Target, phosphoribosyl-AMP cyclohydrolase: MKRDYFITLEQKSNNSLLALPEVIEQLAFNEQGLIPVITQDANTQSVLMFAWMNKEALAQTIATQRMTYWSRSRQQLWIKGETSGSWQKLLAMSLDCDGDVILCEVEQQGAACHTGRKSCFYLHVDVDSQHVRITDSNEL

Starting nanobody, numbered sequentially along its chain: EVQLVESGGGLVQPGRSLTLSCAASGFGEELFLEGWYRQAPGKQRELVAAIVFDLIVYADSVKGRFTISRDNAKNSIYLQMNSLRPEDTALYYCAAKRYLNEGFYWGQGTQVTVSS

Predicted starting complex, target first:
Amino acid sequence: MKRDYFITLEQKSNNSLLALPEVIEQLAFNEQGLIPVITQDANTQSVLMFAWMNKEALAQTIATQRMTYWSRSRQQLWIKGETSGSWQKLLAMSLDCDGDVILCEVEQQGAACHTGRKSCFYLHVDVDSQHVRITDSNEL
Amino acid sequence: EVQLVESGGGLVQPGRSLTLSCAASGFGEELFLEGWYRQAPGKQRELVAAIVFDLIVYADSVKGRFTISRDNAKNSIYLQMNSLRPEDTALYYCAAKRYLNEGFYWGQGTQVTVSS
């Protein structure tokens, strides 16, 4: 059980080292062979977007340092910014404690959102007022 | 000192095969990435094939025709190129990385020319 592997890590001491190929083998890709990815701006620490990778997308991201996702709607690899020039350079990668989410810190060129906004999380929820506010796009 | 040395390039006719080899020395530790990249005249350097830990990736244009492999005893990687096409003409570079945010280590390149 892949979650069981990650549970065993909770008791490990600080600075313990694990072989990366072994950890990757334990990643909890779902039944479609996909794992969620959170992409964060390395400079501002803003979360830019949420997307998916299969194993090929992960390997290509590492090999090229250009964030490559799996498009569920198109059923194909998607190299972020290949057409628009809004590419994302991979700088750091972390795995969540359950091994079922990847966090990537990137250098973002231009806007991460196709709307021209820096972040795809531009729909701000205000629970107290029971509204959703659209936030303005920042400059590219 | 770190070195990557390619060999096996040449002039071949379309539909033929070539095997590129790359000998690595001076790294001292395991590489997390070893691979082949190519640059055609007037184009940017592009990935051809790479081994990333235990994962293998190929460019779409070479899938089914090219095969990357590693011989750990010789510290070498190979690129078997079958069914070569004129658009495969390029300078082929062996590449390696020890750390994600370190630049690539590159070989000198070996020319592959596919023409009739």

All structures and binding outcomes here come from computation, and none has been measured.

## Round 1: F32L

The binder's F32, in CDR1, rests against target I62. Is the nanobody a worse binder after F32L than the starting sequence is?

Prediction: No, it binds better. Leucine still meets I62, so the aromatic ring seems dispensable. Elsewhere, binder N101 gains a hydrogen bond to target Q65, and binder D54 no longer sits near the like charge of target E25; either may contribute. This variant becomes the parent sequence, on which further changes are made.

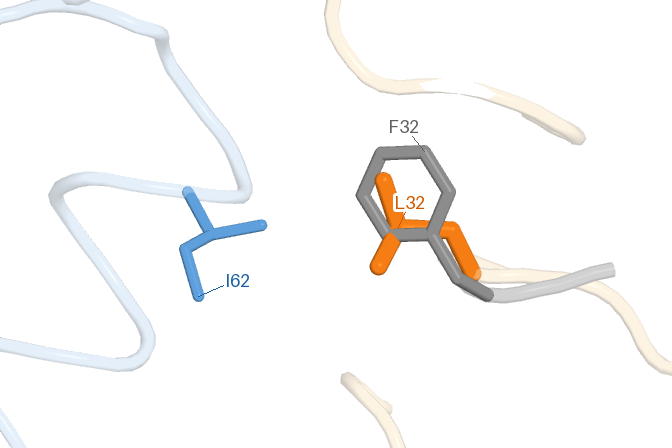
F32L beside target I62, with the old side chain gray, the new one orange and the target blue. In every panel, a dashed line is a polar contact in that particular model; only those that persist from model to model count as bonds in the text.

## Round 2: K97S and N101L

In CDR3, K97 and N101 both hydrogen-bond to target Q65, and N101 also bonds to the backbone of target L91. Do K97S and N101L bring about stronger binding than the parent sequence's?

Prediction: Yes, stronger binding results. S97 has no lasting contact, while L101 lies against target strand residues L90, L91 and A92. Covering this nonpolar patch plausibly outweighs the lost hydrogen bonds, though neither change is tested alone. Both are kept.

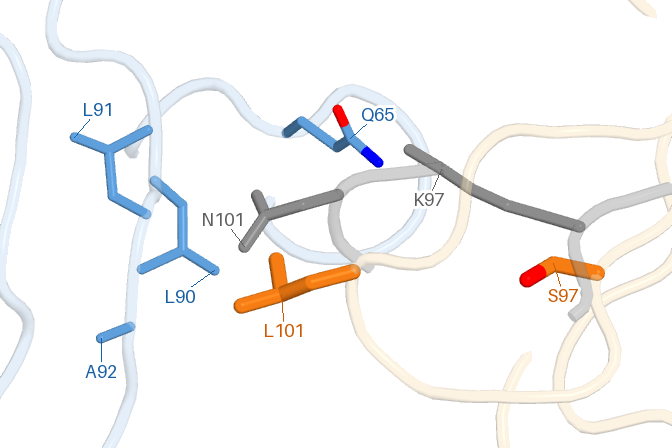
K97S and N101L with target Q65, L90, L91 and A92.

## Round 3: Y99G

The binder's Y99, in CDR3, makes no consistent contact with the target. Could Y99G weaken the interaction?

Prediction: Yes, it likely weakens it. Glycine makes no contact either, and binder L47 and V57 lose touch with target Q60 and E56, respectively. Perhaps glycine loosens the loop that presents L100 and L101. Tyrosine stays.

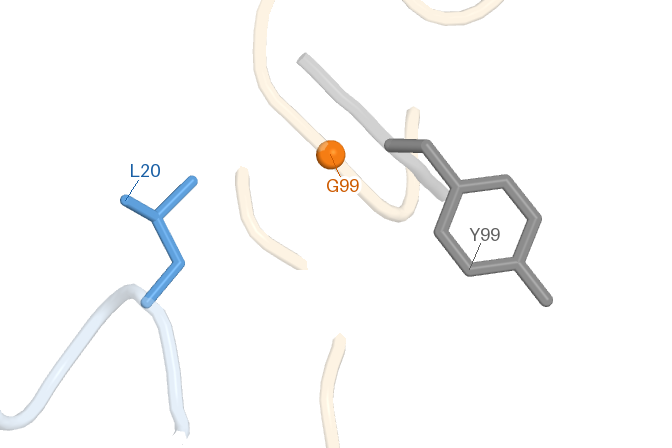
Y99G with target L20.

## Round 4: L55T

The binder's L55, in CDR2, leans on K55 and A59 of a target helix. What does L55T do to affinity?

Prediction: It raises it. Threonine touches the same residues, so the contacts do not explain the gain. A smaller, partly polar side chain may be more at home beside the target's lysine. T55 joins the parent sequence.

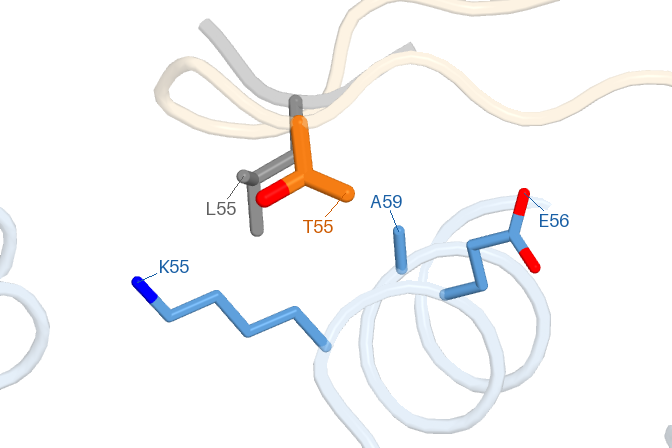
L55T with target K55, E56 and A59.

## Round 5: V57D

Further along CDR2, V57 sits against target A59 and Q60. Can you tell whether V57D gives the target a stronger partner than the parent sequence?

Prediction: No, a far weaker one. The variant cannot be placed on the target with confidence, so its contacts are unknown. Burying a charge where valine lay against the helix is probably costly. The change is dropped.

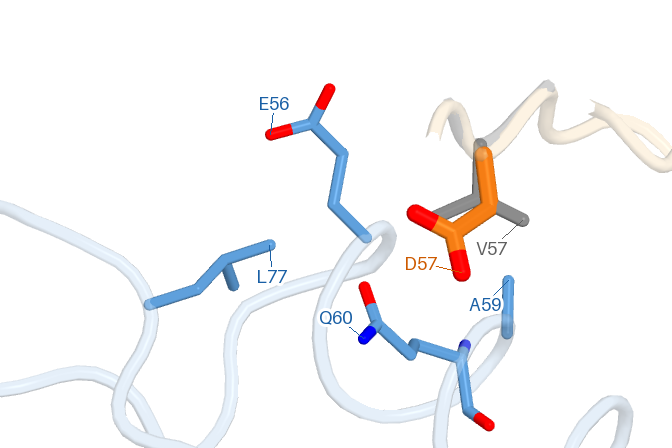
V57D laid onto the parent sequence's pose, with target E56, A59, Q60 and L77.

## Round 6: D54S

D54 of CDR2 now has no regular partner on the target. Does the nanobody bind worse after D54S than the parent sequence does?

Prediction: No, it binds about the same. Serine only grazes target E25, and binder L33 loses its contact with target I62. With D54 already clear of E25, there may be little repulsion left to relieve. Aspartate stays.

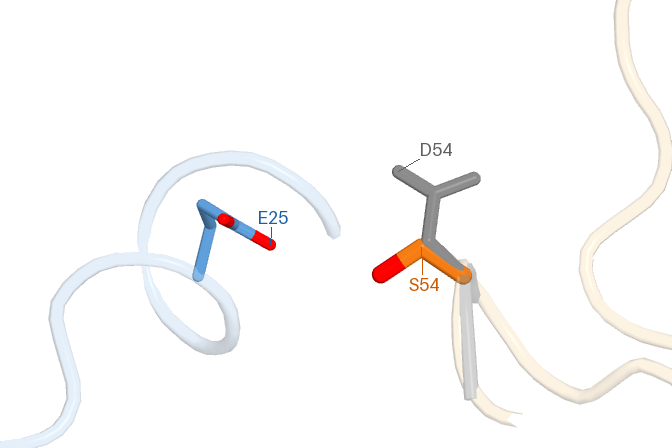
D54S with target E25.

## Round 7: L31F

L31 of CDR1 has no sustained contact with the target. Does L31F bring about stronger binding?

Prediction: No; binding matches the parent sequence. The larger ring does not engage the target either, which probably explains why the extra nonpolar surface adds nothing. The change is set aside.

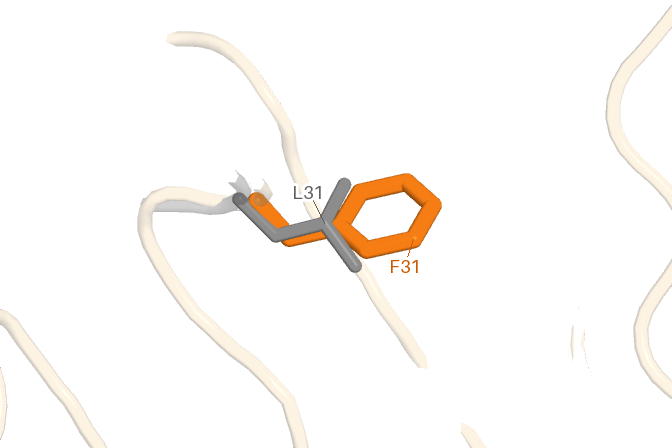
L31F, with no target residue near enough to draw.

## Round 8: F53M

F53 of CDR2 nestles against a nonpolar cluster, target L20, P21, I24 and I62. Could F53M weaken the interaction?

Prediction: Unlikely; it should stay similar. Methionine keeps P21 and I24 but gives up L20 and I62, while binder L100 picks up target M93. A flexible hydrophobic side chain appears to be an adequate substitute. The parent sequence retains F53.

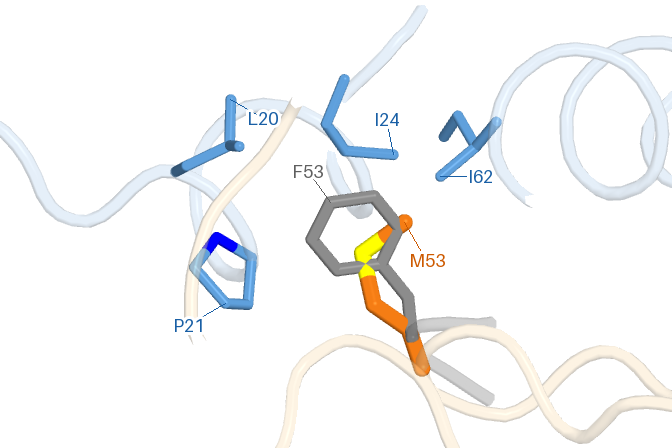
F53M with target L20, P21, I24 and I62.

## Round 9: F53G and F104N

Binder F53 covers that same cluster, and F104 of CDR3 touches target A63. What do F53G and F104N together do to affinity?

Prediction: They lower it. Neither new residue holds a contact, although binder L32, L100 and L101 now reach target L20, M93 and Q65, respectively. Lost nonpolar packing is the likely cause, but the cost cannot be divided between the changes. Neither is kept.

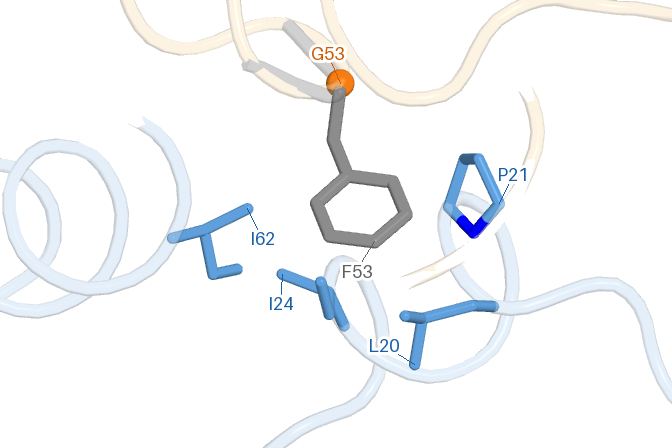
F53G with target L20, P21, I24 and I62.

## Round 10: V52I and F53I

In CDR2, V52 lies against target A59 and I62, next to F53 on its cluster. Would you expect V52I with F53I to give the target a stronger partner?

Prediction: No, a weaker one. I52 keeps valine's contacts, while I53 retains only target P21 and I24. The added bulk at 52 may crowd the helix, or isoleucine may fit poorly at 53; this pairing cannot tell us which. Both are discarded.

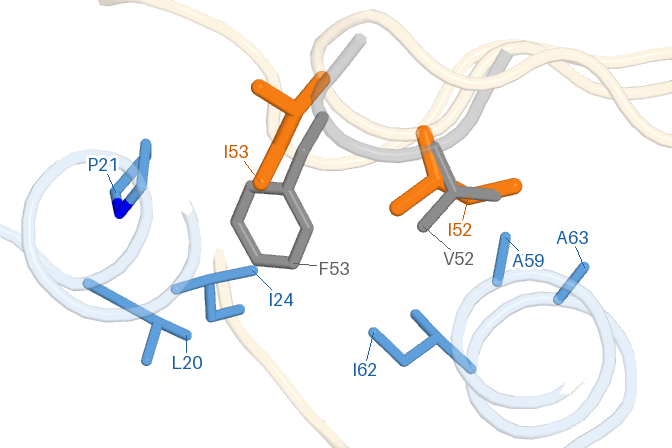
V52I and F53I with target L20, P21, I24, A59, I62 and A63.

## Round 11: F53D

Return to the binder's F53, against target L20, P21, I24 and I62. Is the nanobody a worse binder after F53D?

Prediction: Yes, it binds worse. Aspartate merely brushes target P21, I24 and E25. A short, charged side chain probably covers the nonpolar cluster poorly, and E25 may repel it. The parent sequence stands.

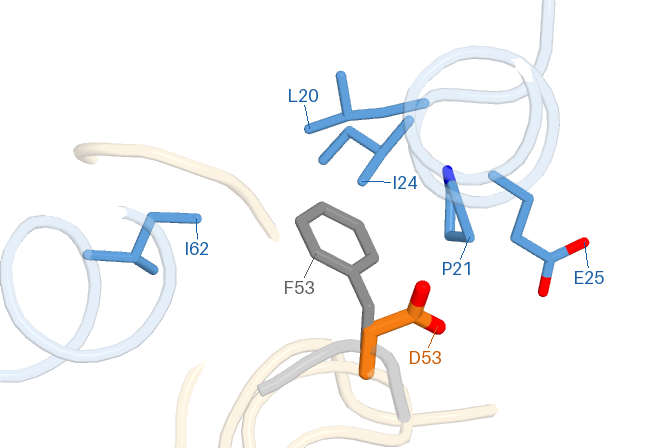
F53D with target L20, P21, I24, E25 and I62.

## Round 12: T55K

The binder's T55 touches the target's K55 and A59. Does T55K bring about stronger binding than the parent sequence's?

Prediction: No, binding weakens. The new lysine meets the same residues, while binder L33 loses target I62. A long, positive side chain beside the target's own lysine may be unfavorable. Threonine stays.

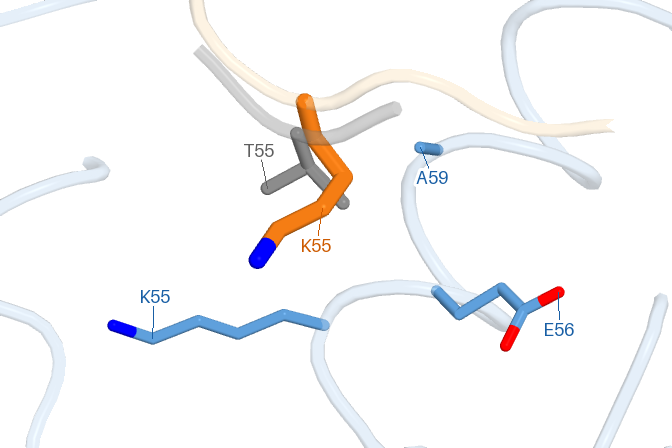
Binder T55K with target K55, E56 and A59.

## Round 13: T55I and F104T

Binder T55 rests on target K55 and A59, and binder F104 on target A63. Could T55I with F104T weaken the interaction?

Prediction: Yes, it likely weakens it greatly. I55 preserves threonine's contacts, but T104 no longer holds A63. Losing the ring at 104, the hydroxyl at 55 or both could be responsible, and the contacts do not explain so large a drop. Neither change is carried forward.

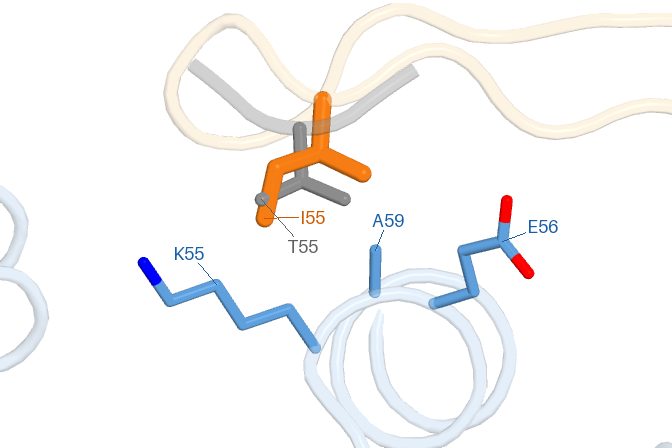
T55I with target K55, E56 and A59.

## Round 14: V57L

The binder's V57 still lies against target A59 and Q60. What does V57L do to affinity?

Prediction: It lowers it. Leucine keeps those contacts and adds target E56, yet binder L33 loses target I62 and binder L47 loses target Q60. The longer side chain may nudge other binder residues off the helix. Valine remains.

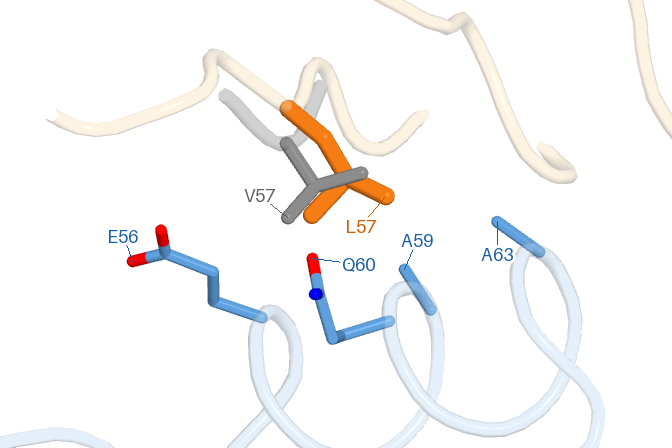
V57L with target E56, A59, Q60 and A63.

## Round 15: F53V

The ring of binder F53 spans target L20, P21, I24 and I62. Can you work out whether F53V gives the target a stronger partner?

Prediction: No, an equivalent one. Valine touches target P21, I24 and E25. Meanwhile binder L32 takes up target L20 and I62, and binder E30 meets P21, so CDR1 may make up for the smaller side chain. The parent sequence is unchanged.

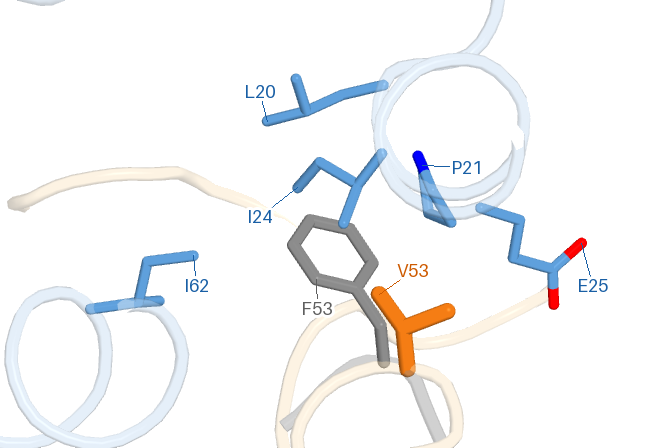
F53V with target L20, P21, I24, E25 and I62.

## Round 16: L33V

L33 of CDR1 sits against target I62 and A63. Is the nanobody a worse binder after L33V than the parent sequence is?

Prediction: No, it binds about the same. Valine only skims I62, which suggests that leucine's longer reach contributes little. The change is not adopted.

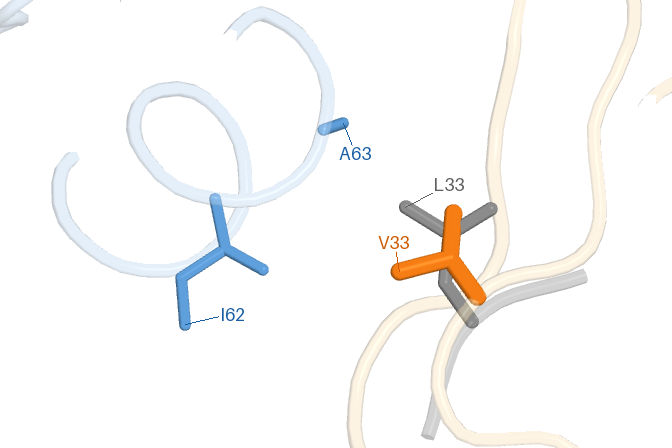
L33V with target I62 and A63.

## What the target wants

The best design carries F32L, L55T, K97S and N101L. It is predicted to bind far better than the starting nanobody, with moderate confidence in the modelled interface.

Final sequence: EVQLVESGGGLVQPGRSLTLSCAASGFGEELLLEGWYRQAPGKQRELVAAIVFDTIVYADSVKGRFTISRDNAKNSIYLQMNSLRPEDTALYYCAASRYLLEGFYWGQGTQVTVSS

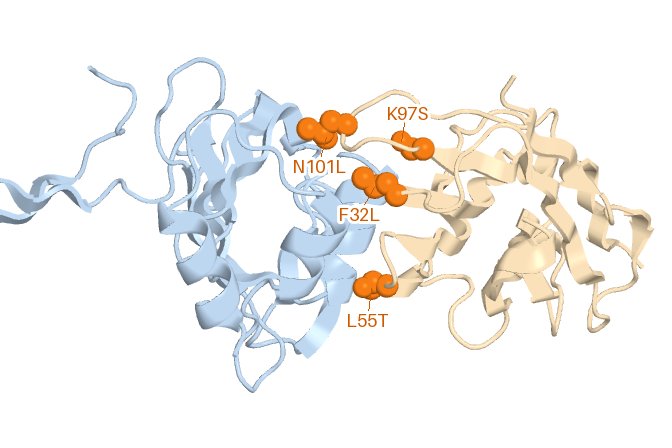
The final complex, with the target pale blue, the binder pale orange and side chains that differ from the start as orange spheres.

The predictions favor a largely nonpolar grip on the target helix around A59, I62 and A63, supplied by binder L33, L47, V52, V57 and F104. The framework adds polar links, untested here: a hydrogen bond from Y37 to the backbone of target A63, and a salt bridge from K63 to target E56. Binder L100 bridges target L20 and I62. Leucine is favored over phenylalanine at binder position 32, and leucine at 101, introduced with serine at 97, appears to suit the target strand from L90 to A92.

In CDR2, the predictions favor compact valine at 57, small and neutral threonine at 55, and a hydrophobic residue facing target P21 and I24 at 53, where phenylalanine, methionine and valine fare alike. They argue against aspartate at 53 or 57, lysine at 55, leucine at 57 and glycine at 99. Keeping V52 and F104 also looks prudent, although they are only ever replaced alongside another change.